# A minibinder against DNA polymerase III subunit chi

A tryptophan on one of the target's helices was the landmark of this site, with a phenylalanine and several prolines on the neighboring loops. The target was DNA polymerase III subunit chi from Candidatus Erwinia haradaeae, and the binder was a helical miniprotein of 94 residues. Nothing was tested at the bench: every structure and every effect on binding came from a model.

Target sequence: MTNVTFYLLPPENSSQETTIKDKLIYYLAHTNWCTGKRILISCPSEKEAVKIDQALWNQPTYSFVPHNLAQQGPSYGAPIEITWSNQVFTGPRNLLINLLPYLINSFSEFLEIIDFAPNEQPWKQLARNRYKKYQSLGYQIDIQKIRSEHI

Starting binder: NLEKKKKRVLRKGEKLLKRALKLIRELAEEFGVSEEFADKLMVIVTRKVAALIDELNELYENDPDFTDDDADDLFEFAEATIRRHIRRFMEEER

Backbone model:
């Protein structure tokens, strides 16, 4: 059955929250790739997808994850692919990392979903709507609260 | 035999690095970017390839189902990532 991990983000501090979220996305992508998973990171726009692409390259200096924007890599697709909107992605994917305020049309094809709940409105309510959708589908949901002191 | 696998990873990683550094030199000349910028990028790419080697060695050590074909695929994906970012940095600096 589909498993969802829902990360509750701390209240927004423009520099600290962005840094925590970027580091968390990298950690999740790296850790899940190392266990053999193929990952889709779904972004709200091309601009945000490019930012994630660059963040995966930049963080951390001592680590590397193979990643590409959708349809810009080899025909098999990199272990980590980044899309925006409902772009077509390459190859089978086990894990969706959702950065959208809504769910992509293909969300039900993934066995694992990682989602985020911002602390600020209206994004907090949109995240609650996604949580209710997962609940209604009978998905197994695990809640993880992000502690700001881990900065 | 793990030692043989690690030697193979090192050899392939070194070849990837040589190709990536050659690309940096070629693009730096083509785009007219400074020698200082190109040198900084070479250091970054060297660190990324070293990290890739370490991660592939860990996969061989820890995943009994990890094959040479899996490693070769990862080298292909990694080279594509590295080359794309090299071109991005050059275009941003031009």

The binder met the target with its second and third helices. Helix 2 lay along the target's W57, Y62 and F64 and reached H30 and W33, while helix 3 ran from the loop spanning P74 to P79, past H67, to D53 and Q54. Each mutant carried a single binder change and was compared with the current lead, initially the starting design.

## 1. H85Q

For H85Q, predicted binding deteriorated sharply relative to the current lead. On helix 3, H85 had rested against the target's D53 and W57 and formed a hydrogen bond to its H67. The mutant could not be placed reliably on the target. Glutamine can also form hydrogen bonds, so polarity alone was probably insufficient without histidine's flat ring. The change was dropped.

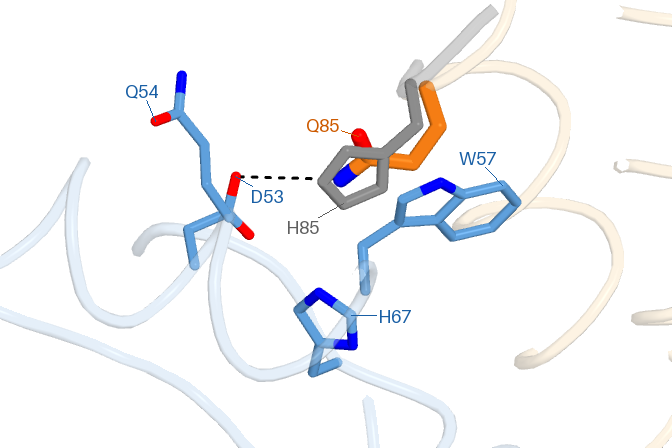
H85Q near the target's D53, Q54, W57 and H67, with the old side chain gray, the new one orange and target residues blue. The close-ups each come from a single predicted structure, whose polar contacts are dashed; the discussion ignores those that don't recur across predictions.

## 2. R47W

As far as binding the target went, R47W was predicted to be highly detrimental. R47, on helix 2, had lain against the target's Y62, and with tryptophan the model found no dependable arrangement of the complex. A flexible arginine can drape over a tyrosine ring in ways that a rigid indole perhaps could not. The lead kept R47.

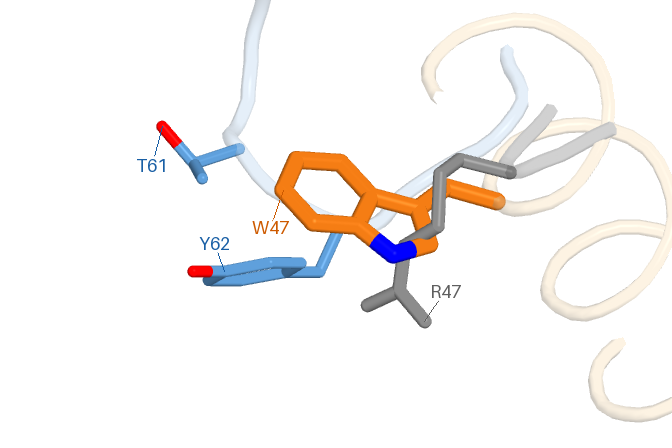
R47W beside the target's T61 and Y62.

## 3. E92S

With E92S, the binder was expected to bind about as tightly as before. E92, near the end of helix 3, had only grazed the target's Q54, and serine made no lasting contact. The position appeared to lie at the fringe of the interface, with little to lose. The change was not kept.

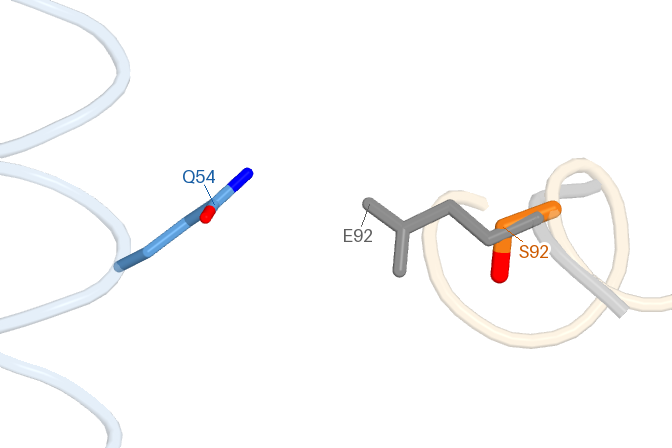
E92S and the target's Q54.

## 4. L52F

Next came L52F, and modelled binding improved. L52, on helix 2, had touched the target's F64; phenylalanine kept that contact and also reached W33. Elsewhere, the binder's L74 gained contact with the target's P79. The larger ring probably filled the space between the target's aromatic side chains more completely. This mutant became the current lead.

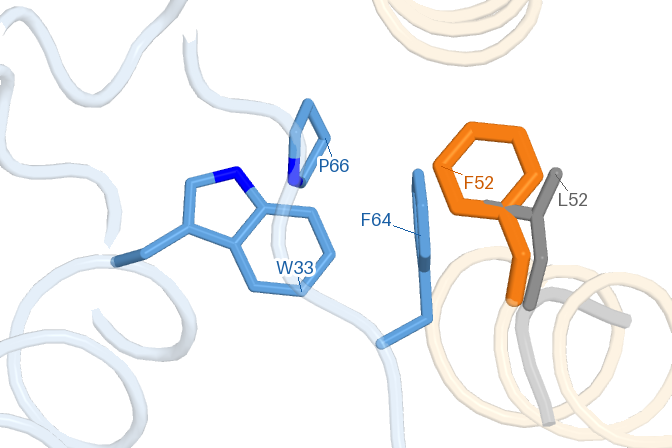
L52F among the target's W33, F64 and P66.

## 5. E55M

Against the new lead, E55M greatly weakened computed binding. E55, on helix 2, had formed a hydrogen bond to the target's H30 while leaning on W33. Methionine still touched W33 and added F64, but the hydrogen bond was gone. Extra nonpolar contact apparently could not replace a carboxylate facing the histidine, and the change was discarded.

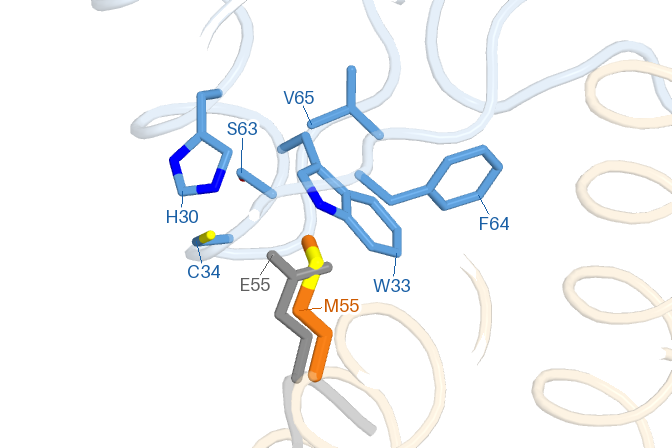
E55M with the target's H30, W33, C34, S63, F64 and V65.

## 6. I82F

For binding to the target, I82F was predicted to be neutral. Isoleucine and phenylalanine at this helix 3 position both nestled against the target's W57 and F64. The binder's K48 picked up contact with the target's Y62, and its E55 with H30, to no clear benefit. Either hydrophobic side chain seemed adequate, and I82 stayed.

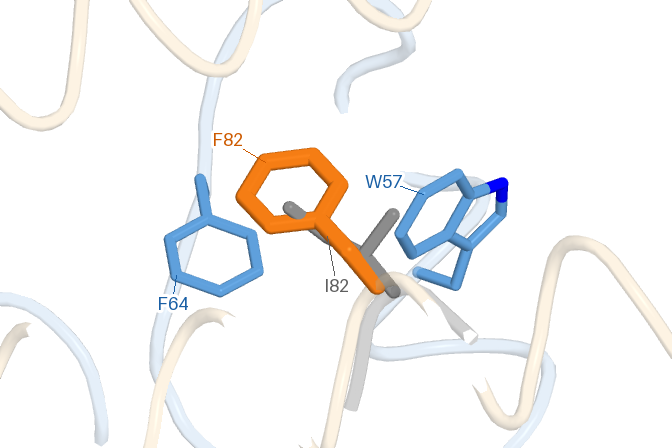
I82F against the target's W57 and F64.

## 7. T81E

With T81E, the binder was expected to bind far less tightly. T81, on helix 3, had fitted against the target's F64 and H67 and made a hydrogen bond to the H67 backbone. No trustworthy complex emerged for the mutant. Glutamate lacks the donating hydroxyl and probably forced a longer, charged side chain into a snug space. The lead was unchanged.

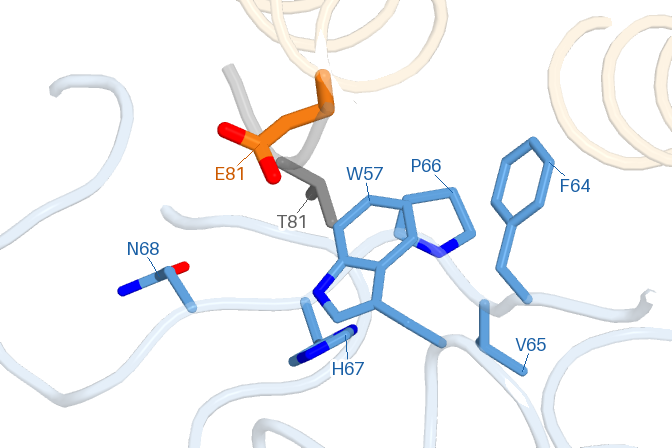
T81E with the target's W57, F64, V65, P66, H67 and N68.

## 8. F77D

The change examined here was F77D, and predicted binding worsened severely. From helix 3, F77 had spread across the target's P74, Y76, G77, A78 and P79. With aspartate, the binder's placement became uncertain. This largely nonpolar loop likely needed a broad ring to cover it, which a short carboxylate could not supply. F77 was retained.

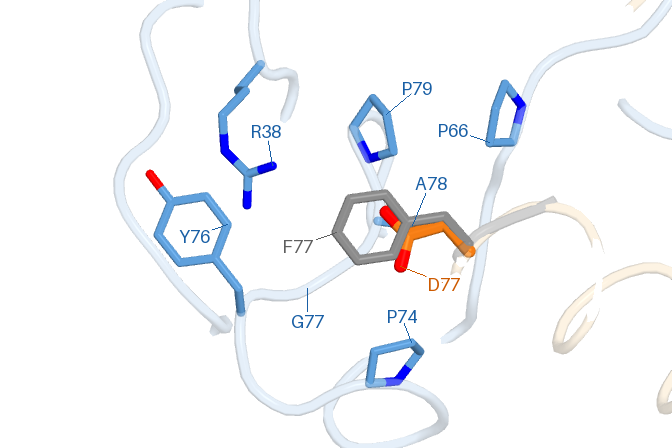
F77D laid onto the earlier design's pose, near the target's R38, P66 and the loop from P74 to P79.

## 9. H85L

For H85L, computed binding fell far below that of the current lead. As with glutamine, the model could not settle on a binding mode. Leucine offered nonpolar surface for the target's W57 but no hydrogen bond for its H67. Together, the two mutants suggested that this position needed both a ring and a polar group, so histidine remained.

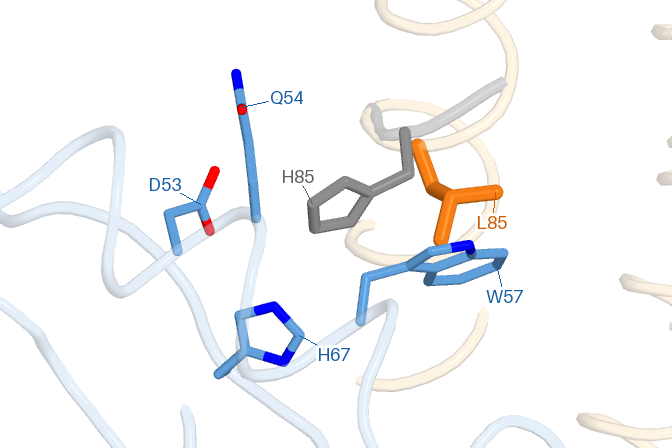
H85L laid onto the earlier design's pose, with the target's D53, Q54, W57 and H67.

## 10. A78L

In terms of predicted binding, A78L was very damaging. Leucine on helix 3 touched the target's F64, as alanine had, and the binder's F77 gained contact with the target's P66. However, the binder's F52 lost its own contact with F64. The added bulk seemed to crowd a neighbor off their shared partner, and the change was set aside.

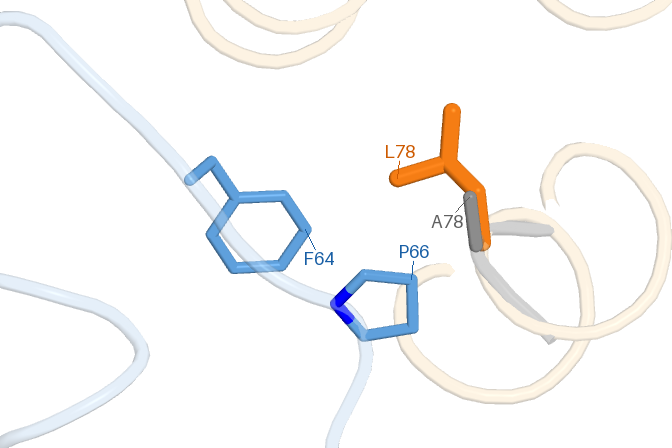
A78L beside the target's F64 and P66.

## 11. R88G

With R88G, much weaker binding was expected. R88, late in helix 3, had lain against the target's Q54, and the glycine mutant had no well-defined position on the target. Glycine removes the side chain and also tends to destabilize helices; either effect could have been responsible. The lead kept its arginine.

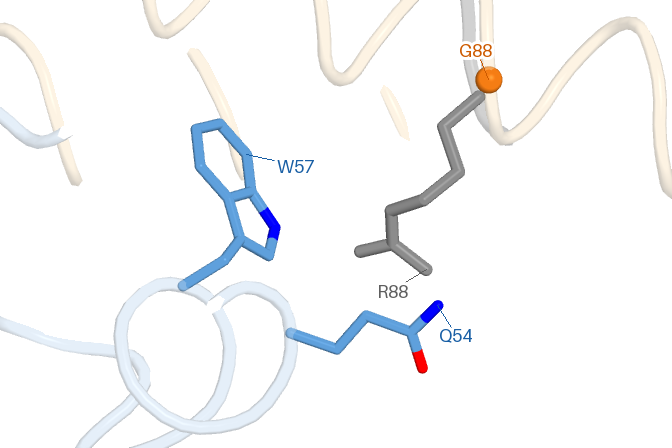
R88G laid onto the earlier design's pose, near the target's Q54 and W57.

## 12. L74V

When L74V was made, modelled binding held. L74, on helix 3, had rested on the target's W33 and P79, whereas the shorter valine merely brushed those residues and P66. Since looser contact cost so little, this position was probably a minor contributor. The change was not carried forward.

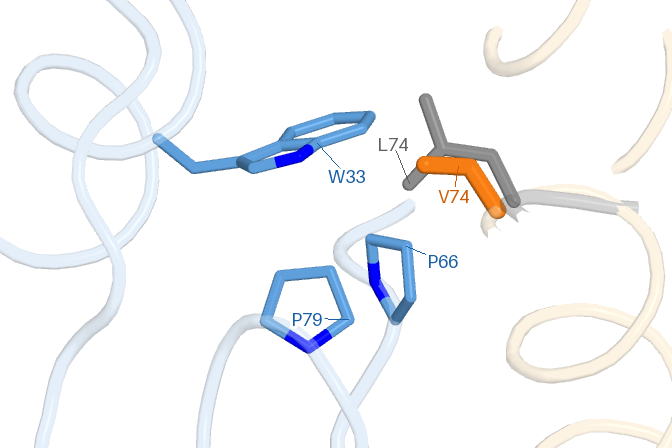
L74V with the target's W33, P66 and P79.

## 13. R88F

Relative to the current lead, R88F left predicted binding essentially unchanged. Phenylalanine leaned on the target's W57 instead of Q54, and the binder shifted. Its F37, K40 and L41 gained contact with the target's Y62, while its V45 and K48 lost W57, including the hydrogen bond from K48 to that residue's backbone.

Gains and losses may have cancelled. Taken with R88G, this suggested that a substantial, helix-compatible side chain mattered more here than positive charge. R88 stayed in the lead.

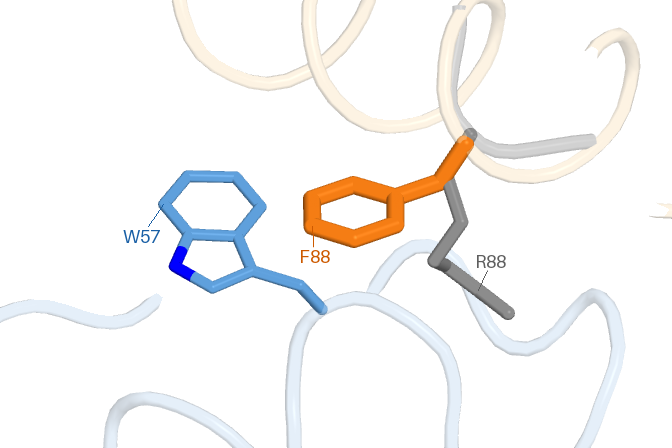
R88F and the target's W57, with the old binder laid onto the new pose.

## 14. I44L

As for binding the target, I44L was computed to be detrimental. Leucine at this helix 2 position still touched the target's W57, as isoleucine had, but the neighboring V45 of the binder lost contact with that ring. The two isomers differ in where they branch, so shape probably governed the local fit. I44 was kept.

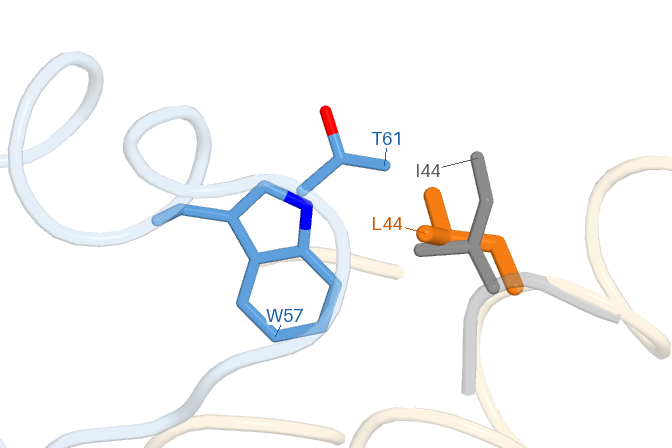
I44L near the target's W57 and T61.

## 15. E55D

With E55D, the binder was expected to bind much more tightly. Aspartate preserved the hydrogen bond to the target's H30 and the contact with W33, and it added C34. The binder's K48 also gained the target's Y62, although the same gain had brought no benefit with I82F. The shorter carboxylate may have held the histidine with less flexibility and let helix 2 sit closer. This mutant, carrying L52F + E55D, became the current lead.

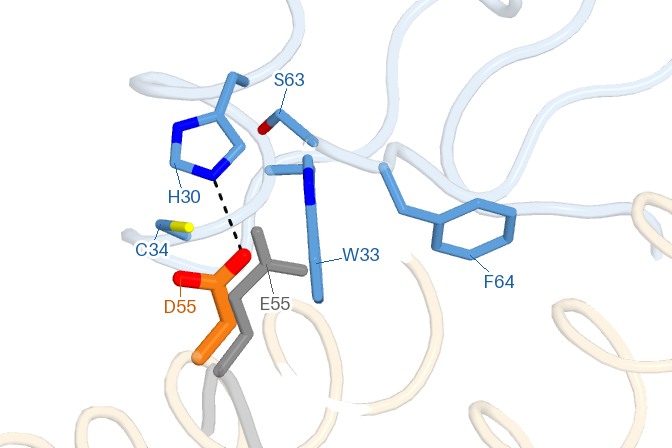
E55D with the target's H30, W33, C34, S63 and F64.

## 16. K6R

The change in this mutant was K6R, and predicted binding stayed about level. Position 6 lay on helix 1, where neither lysine nor arginine made persistent contact with the target. A swap that conserved charge away from the interface presumably had little to act on. It was not adopted.

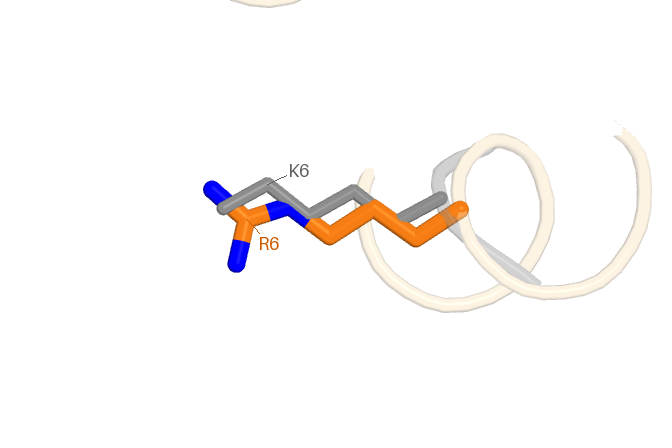
K6R, with no target residue close enough to be drawn.

## 17. F77Y

For F77Y, modelled binding remained much like that of the current lead. Tyrosine covered the target's P74, G77, A78 and P79, as phenylalanine had, but no longer touched Y76. Set beside F77D, this supported the idea that the aromatic ring was what mattered, with the hydroxyl merely tolerated. The lead kept phenylalanine.

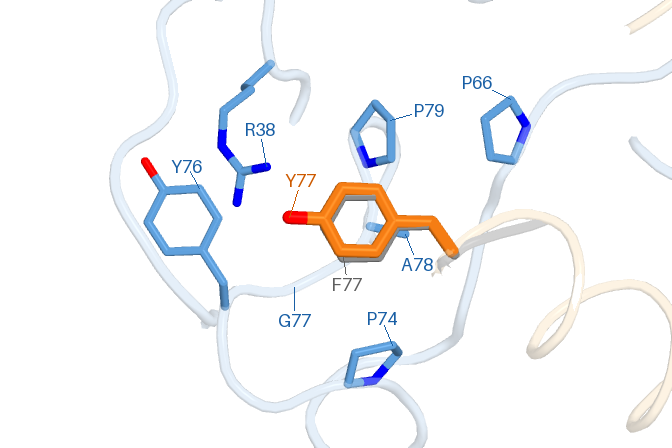
F77Y near the target's R38, P66 and the loop from P74 to P79.

## 18. D55Y

Where binding to the target was concerned, D55Y was predicted to be strongly detrimental. Tyrosine still touched the target's W33 but gave up the hydrogen bond to H30 and the contact with C34. The binder's F52 and L59 also lost W33, and its K48 lost the target's Y62. Like methionine, tyrosine failed to bond with the histidine, and its bulk probably pushed helix 2 away. D55 was retained.

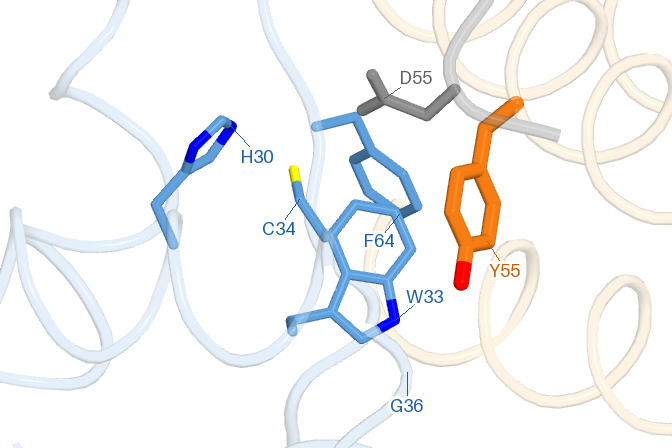
D55Y with the target's H30, W33, C34, G36 and F64.

## The resulting design

The best design overall was L52F + E55D. It was predicted to bind far better than the starting binder, and its interface was modelled with confidence.

Final binder: NLEKKKKRVLRKGEKLLKRALKLIRELAEEFGVSEEFADKLMVIVTRKVAAFIDDLNELYENDPDFTDDDADDLFEFAEATIRRHIRRFMEEER

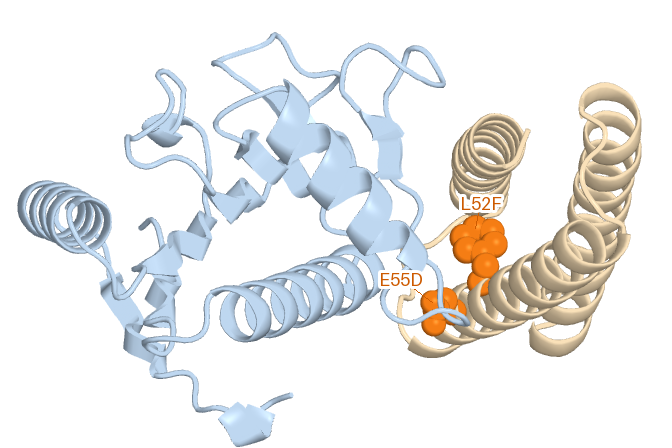
The whole final complex, with the target pale blue, the binder pale orange and the side chains that differ from the start as orange spheres.

## What this target wanted from a binder

On helix 2, the predictions favored a short carboxylate at position 55, facing the target's H30, and phenylalanine at 52, bridging its W33 and F64. They also preferred isoleucine to leucine at 44, and arginine to tryptophan at 47, beside the target's Y62.

On helix 3, they favored an aromatic ring at 77 over the target's proline-rich loop, a small residue at 78, and threonine at 81 and histidine at 85 for hydrogen bonds to the target's H67. Position 82 accepted either isoleucine or phenylalanine, and 88 either arginine or phenylalanine. Positions 6, 74 and 92 were indifferent to the changes tried.

The binder's K48 bonded to the backbone of the target's W57, T61 and S63, and its R84 formed a salt bridge with the target's D53. Neither was changed, so their importance remained untested.

The predictions argued against negative charge at 77 or 81, bulk at 78, glycine at 88, glutamine or leucine at 85, and any residue at 55 that gave up the bond to the target's H30. Overall, they favored close coverage of the target's aromatic rings that left the neighboring hydrogen bonds intact.